Design review of a minibinder against a Cloacibacterium IPExxxVDY family protein

The target is an IPExxxVDY family protein from Cloacibacterium, or possibly one domain of it: MLKNKKIFLDLEDDEPMDIGLLRLAKKLPDHEIFFEINKINPFQFVRTDDLKIKQFCFTKFEGYHKETKNCYSIVSNKSAPLRKKTDNELFAQTEEIKFLMPKNKDVDYIIYAKDSFKDFSLILLPENIMFQIQDFSLQPNSELYKLINYYE

The starting design is an 82-residue minibinder: SERPLTEREIRIVRGYLGMVALLLPLLSREQIKERLVKLIEGYPGQNHAKYLDKVEPEKRKILIEILKEAKVEYERRKAARQ

Co-folded model of the target and the binder:
Amino acid sequence: MLKNKKIFLDLEDDEPMDIGLLRLAKKLPDHEIFFEINKINPFQFVRTDDLKIKQFCFTKFEGYHKETKNCYSIVSNKSAPLRKKTDNELFAQTEEIKFLMPKNKDVDYIIYAKDSFKDFSLILLPENIMFQIQDFSLQPNSELYKLINYYE
Amino acid sequence: SERPLTEREIRIVRGYLGMVALLLPLLSREQIKERLVKLIEGYPGQNHAKYLDKVEPEKRKILIEILKEAKVEYERRKAARQ
């Protein structure tokens, strides 16, 4: 059985990928955050299919502008919690959470683009609820890099 | 003296310029110029004005003038790094 997984893992000459890191100054639910973003932009971010790693789901929003064919994706760094099932139901169960960037747990959302110029300053941000996007160079050996390229 | 862009790169540049055109009524001239400098940095040595062909004519005129300013600024920043 030869799956394409081995080929993904052996791509040695891949270039780093520019992504955006977004941090909230104010804790709000996704629908309030994206309502505020959408109010000030000429395009609309809408919830799409979650980004999935095994059983973990990460909420994803896509801003697609048909005329210019620009598409930006914004995905939560933190997964929805999963209840771990144990053999002993009498003990308290813990919630299991995964981060797309576990070394950067303070990041609330990750911004990436396929087939669009990787300058995220096109996305206008309400300064009262979020900080300026941090540019970040994502290395090819990271799990997130492989996940983004696999969904292309 | 410019290298040819691929078809994919042309679509990317054209799309970015189209989005910058949508931002014209929302941003200052300086903010638009900064975004154009970033495009020039990403695809240097190109005739970027060529890819404004899908932008509404009045906005196209404005963006061509700001692109000239952005090119000057790009060259200034490039010289300062040397």

All complexes described here are modeled, and the binding outcomes are predictions drawn from them, not measurements.

The Ile12→Val variant is predicted to bind less strongly than its parent, the starting design. In the binder's first helix, Ile12 rests against target residues Asp115, Ser116 and Phe117. Valine is a carbon smaller and no longer reaches Ser116, which suggests that this spot needs the fuller side chain. Ile12 stays.

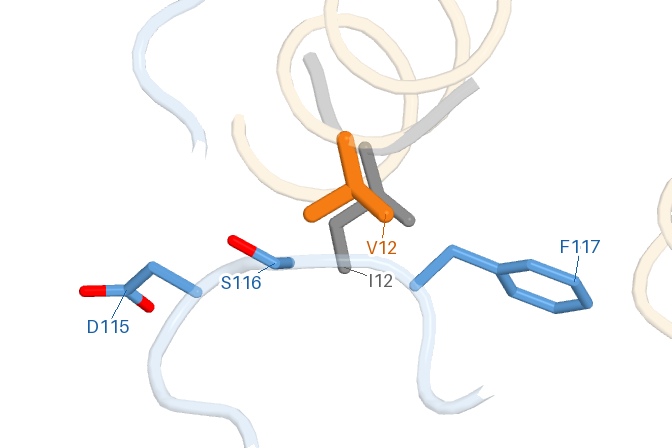
Ile12→Val beside target Asp115, Ser116 and Phe117, with the old side chain in gray, the new one in orange and the target residues in blue. In every panel, a dashed line is a polar contact in that particular model; the discussion ignores those that don't recur across predictions.

Against the target, the Leu39→Phe variant is predicted to perform worse than the parent. Leu39, in the second helix, sits against target Phe117, whereas the new ring only grazes it. Binder Arg35 gains a hydrogen bond to target Ser121, apparently too little to offset the poorer fit, and the mutation is dropped.

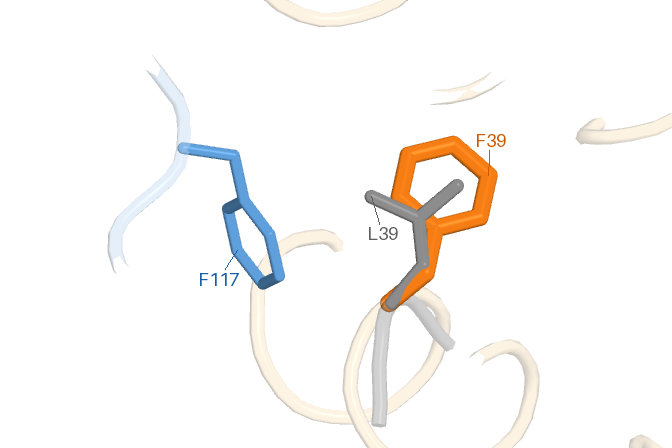
Leu39→Phe with target Phe117.

With Leu26→Lys on the binder, predicted affinity increases relative to the parent. The leucine, at the end of the first helix, only skims target Ile40, Pro42 and Leu124, while lysine hydrogen-bonds to the backbone of Ile40. Elsewhere, binder Met19 gains contact with target Pro42, and binder Arg35 adds a hydrogen bond to target Ser121, so the benefit may come partly from a resettled interface. This variant becomes the parent.

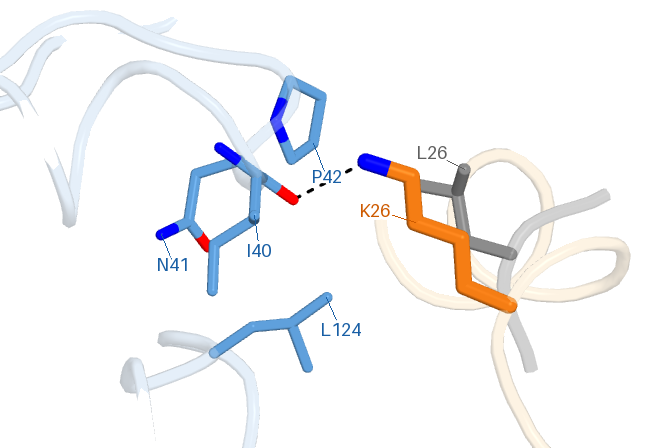
Leu26→Lys with target Ile40, Asn41, Pro42 and Leu124.

The Gly42→Asp variant is expected to bind less strongly than the new parent. Gly42, in the second helix, hardly meets target Phe117; aspartate lies against that ring and forms a salt bridge with target Lys118. The added contacts do not explain the loss, though stripping water from a carboxylate beside an aromatic ring may be costly. Glycine is retained.

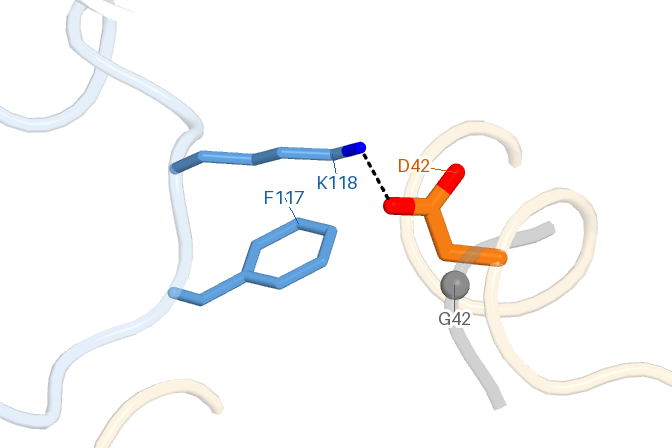
Gly42→Asp with target Phe117 and Lys118.

The Lys38→Arg variant is predicted to perform on par with the parent. Either side chain reaches from the second helix to form a salt bridge with target Asp119. Arginine also lies along that aspartate, but the shared positive charge seems sufficient, and Lys38 stays.

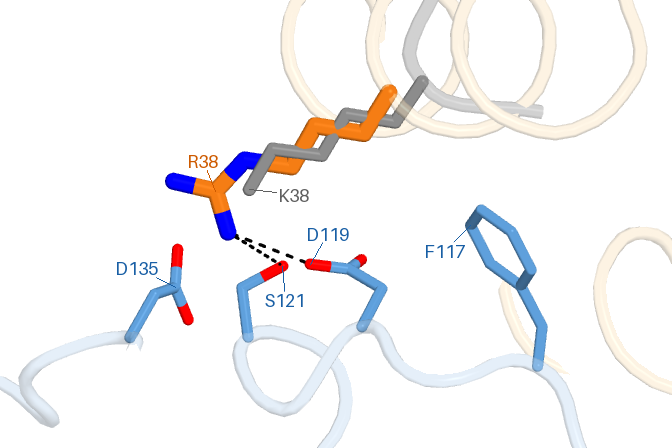
Lys38→Arg with target Phe117, Asp119, Ser121 and Asp135.

With Gly42→Tyr, computed affinity matches that of the parent. Tyrosine turns glycine's marginal contact with target Phe117 into real packing, to no evident benefit, and is not kept. Since a large ring is tolerated here, the trouble with aspartate is more likely its charge than its size.

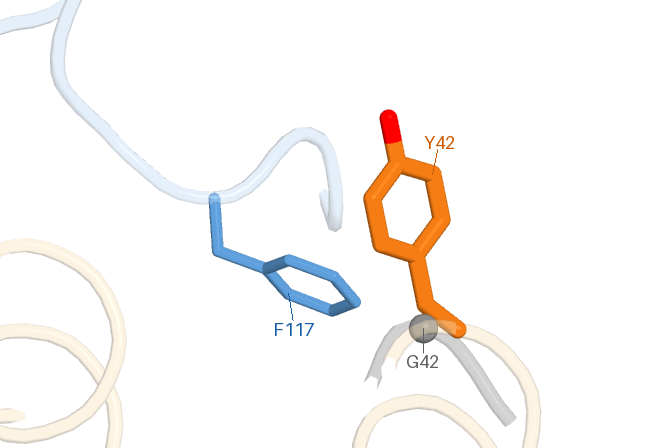
Gly42→Tyr with target Phe117.

The His48→Phe variant is expected to bind about as strongly as the parent. Neither residue at this third-helix position makes lasting contact with the target. Binder Arg8 gains a hydrogen bond to the backbone of target Lys114 and binder Arg35 loses one to target Ser121, with no apparent net effect. His48 remains.

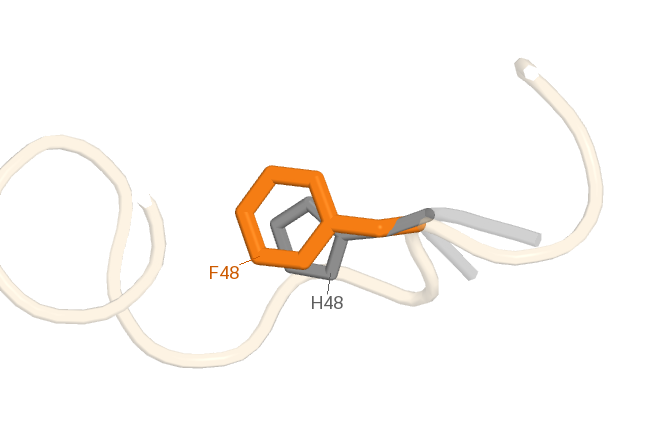
His48→Phe, with no target residue near enough to be drawn.

Against the target, the Gly18→Met variant is predicted to perform better than the parent. Gly18, in the first helix, scarcely reaches target Thr68, while methionine settles against it. The gain plausibly comes from covering that surface, and replacing a flexible glycine may also steady the helix. Met18 is carried forward alongside Lys26.

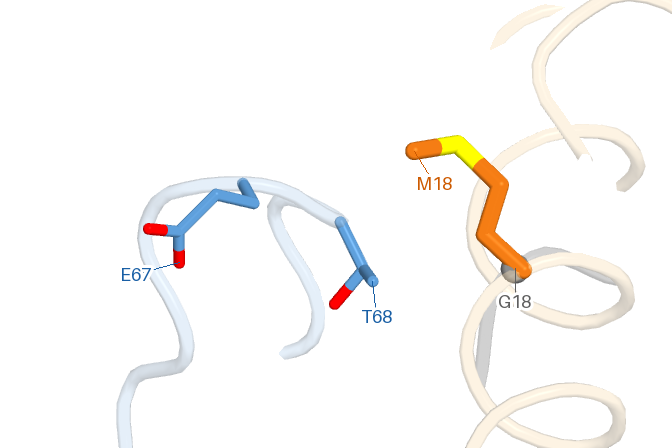
Gly18→Met with target Glu67 and Thr68.

With Arg35→Lys, predicted affinity rises above that of the parent. Arg35, in the second helix, lies against target Ser121 and hydrogen-bonds to its backbone. Lysine bonds to both the backbone and the side chain of that serine and adds a salt bridge to target Asp119, a likely source of the gain. Meanwhile, binder Arg8 picks up a hydrogen bond to the backbone of target Lys114, and binder Leu22 loses contact with target Pro42. Lys35 joins the parent.

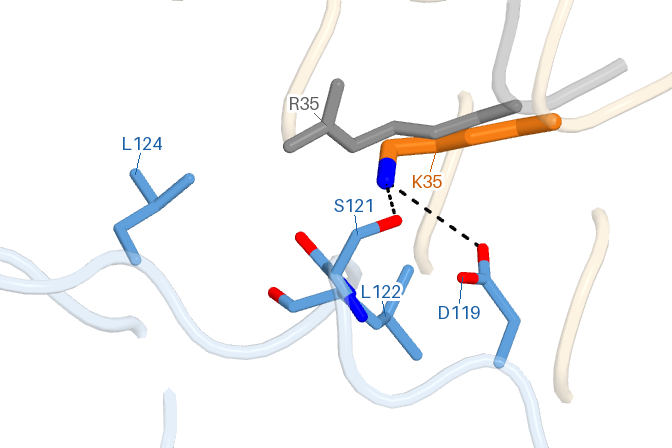
Arg35→Lys with target Asp119, Ser121, Leu122 and Leu124.

The Arg8→His variant is expected to bind about as strongly as the parent. Early in the first helix, Arg8 forms a salt bridge with target Asp115 and a hydrogen bond to the backbone of target Lys114. Histidine simply leans on Asp115, so those polar links appear dispensable. The parent keeps Arg8.

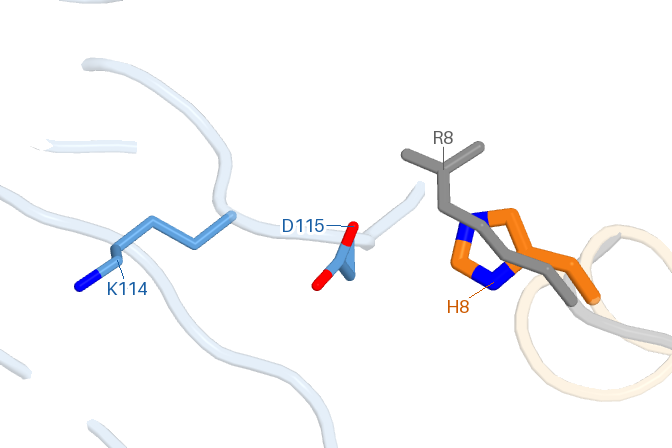
Arg8→His with target Lys114 and Asp115.

The Lys35→His variant is predicted to perform on par with the parent. Histidine trades lysine's salt bridge to target Asp119 for a hydrogen bond, and its hydrogen bonds to target Ser121 for close contact with Ser121 and Leu122. Both residues engage Asp119, as the original arginine does not, which may matter more than the kind of bond. Lys35 stays.

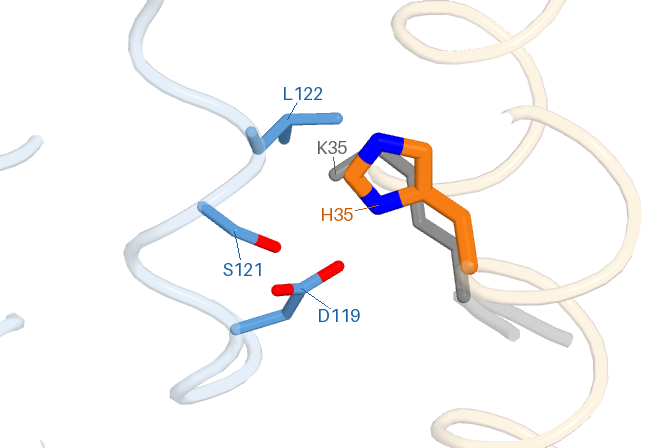
Lys35→His with target Asp119, Ser121 and Leu122.

With Met18→Gln, modeled affinity is level with the parent's. In this parent, methionine touches target Glu67 and Thr68. Glutamine keeps only the Thr68 contact, while binder Arg11 gains a salt bridge to target Asp115. A helix-friendly side chain that reaches Thr68 may be enough, whether polar or not. Met18 is retained.

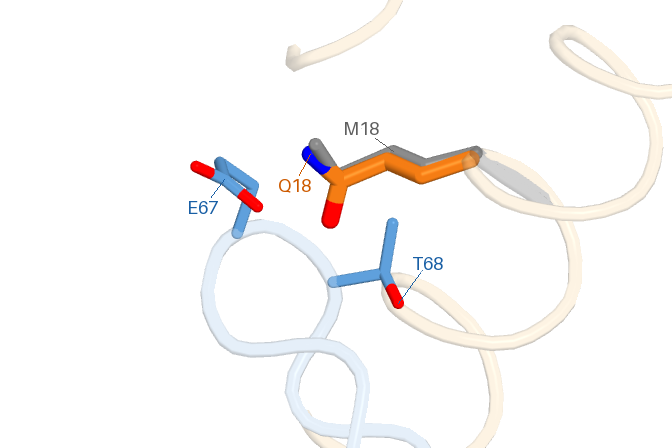
Met18→Gln with target Glu67 and Thr68.

The Tyr43→Trp variant is predicted to bind about as strongly as the parent. From the loop after the second helix, either aromatic side chain rests on target Phe117. The larger ring finds no new partner, and Tyr43 stays.

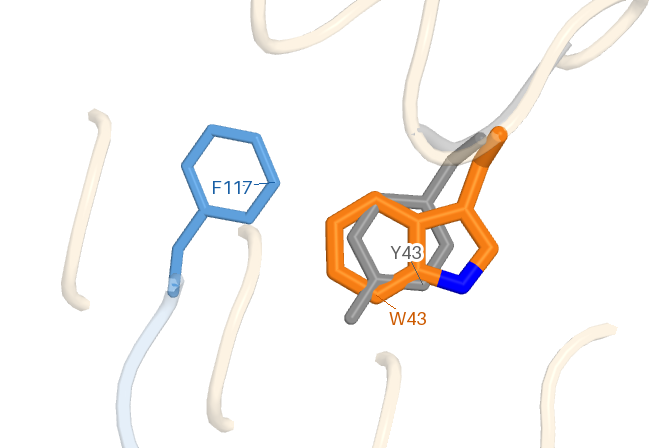
Tyr43→Trp with target Phe117, the old binder superimposed on the new pose.

Against the target, the Leu39→His variant is expected to perform worse than the parent. Histidine still meets target Phe117, but binder Lys35 loses its salt bridge to target Asp119 as binder Lys38 gains one to target Asp135. Taken with the phenylalanine result, this suggests that a flat ring suits the site less well than an aliphatic chain, and histidine's polarity may add to the cost. The mutation is dropped.

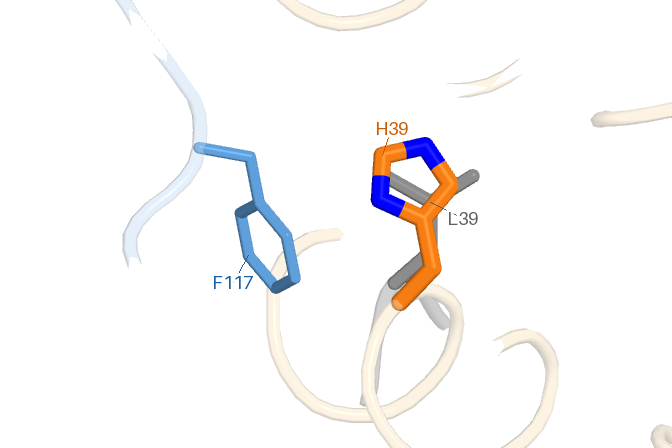
Leu39→His with target Phe117.

With Leu39→Ile, predicted affinity matches the parent's. Isoleucine preserves the contact with target Phe117, consistent with a preference for a branched aliphatic residue of this size. Leu39 remains.

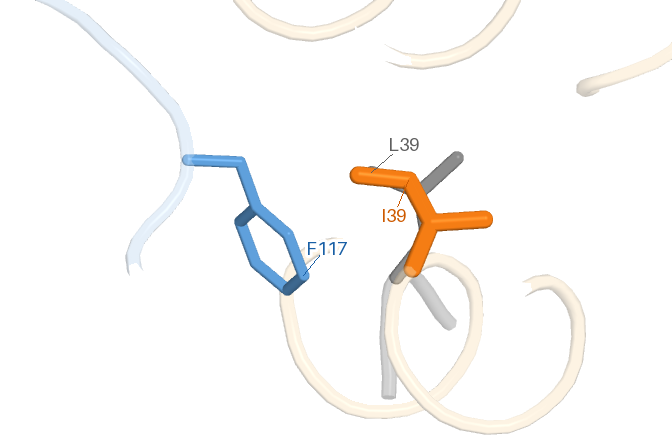
Leu39→Ile with target Phe117.

The Gly15→Tyr variant is expected to bind far less strongly than the parent. At Gly15, the first helix comes close enough for its backbone to hydrogen-bond to target Asn70. Tyrosine keeps that bond and adds contacts with target Thr68 and Lys69, so the contacts alone do not account for the large drop. There may be too little room for a side chain without strain. Gly15 stays.

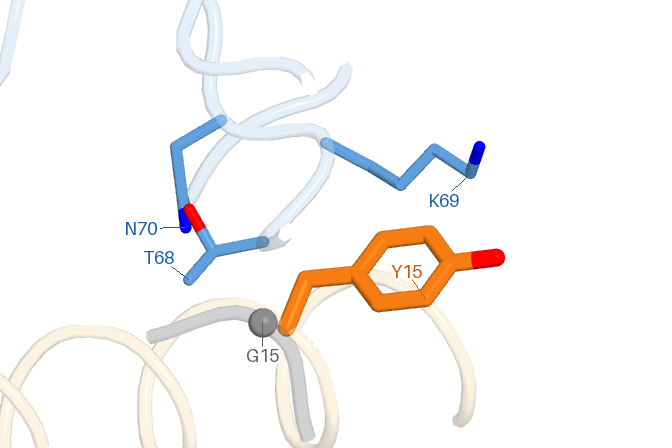
Gly15→Tyr with target Thr68, Lys69 and Asn70.

The Gly15→Thr variant is predicted to perform far worse than the parent. Threonine presses against target Thr68, and the backbone bond to target Asn70 disappears. Binder Met19 and Lys38 lose their packing against target Pro42 and Asp119, respectively, while binder Leu22 comes against target Pro42 and His65. Even a modest side chain seems to disturb how the helix sits, supporting the idea of a tight space. Glycine is kept.

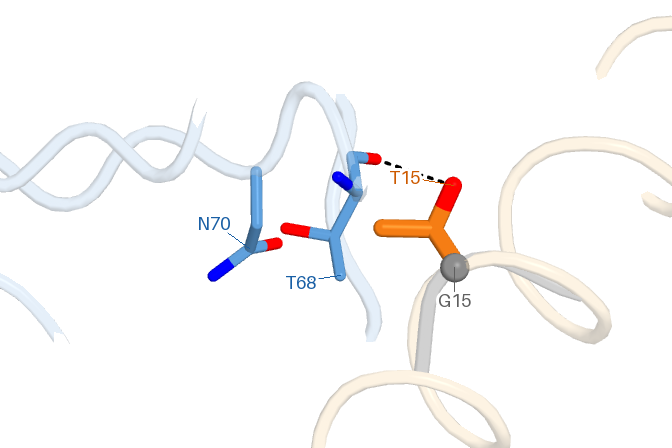
Gly15→Thr with target Thr68 and Asn70, the old binder superimposed on the new pose.

With Lys26→Val, computed affinity is about the same as the parent's. Lysine hydrogen-bonds to the backbone of target Ile40 and lies against target Leu124, whereas valine merely brushes Leu124. The hydrogen bond therefore looks unnecessary in this parent, and the contacts leave it unclear why lysine improves on leucine. Lys26 stays.

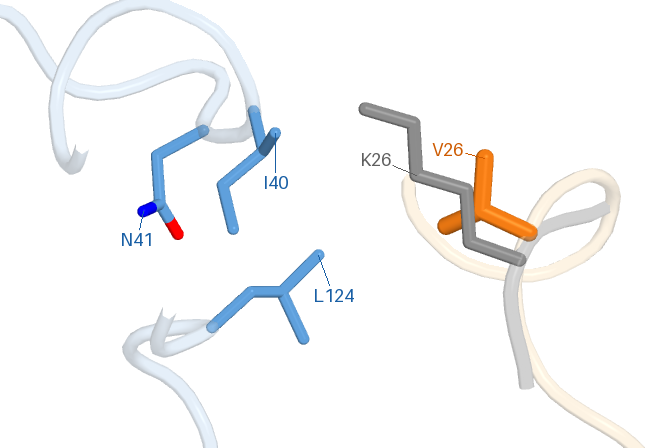
Lys26→Val with target Ile40, Asn41 and Leu124.

The best design overall carries Gly18→Met, Leu26→Lys and Arg35→Lys. It is predicted to bind far better than the starting design, and its interface is modeled with confidence. Its sequence is: SERPLTEREIRIVRGYLMMVALLLPKLSREQIKEKLVKLIEGYPGQNHAKYLDKVEPEKRKILIEILKEAKVEYERRKAARQ

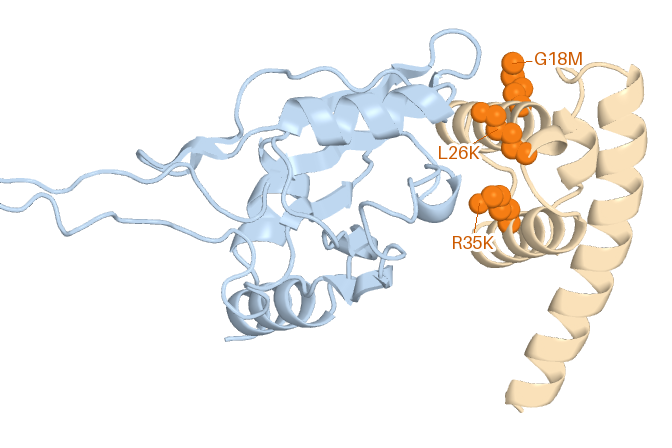
The final complex, with the target in pale blue, the binder in pale orange and the side chains that differ from the start as orange spheres.

The predictions favor a binder whose first helix lies close against the target, with glycine at position 15 next to target Asn70. Isoleucine is preferred to valine at binder position 12, and position 18 benefits from a side chain that reaches target Thr68, such as methionine or glutamine. In the model, binder Tyr16, Met19 and Leu23 all meet target Leu122, with Tyr16 also engaging target Phe117 and Asp119, and the other two reaching target Pro42. They appear to carry much of the interface, although no variant tests them.

Around target Phe117, the predictions favor leucine or isoleucine at binder position 39 and accept tyrosine or tryptophan at 43. Target Asp119 is well served by lysine or histidine at binder position 35 and by lysine or arginine at 38. Binder position 26 takes lysine or valine, and positions 8 and 48 tolerate the mutations tried. The binder changes to avoid are a ring at 39, aspartate at 42, a smaller residue at 12 and, above all, added bulk at 15, even when the model shows it making new contacts.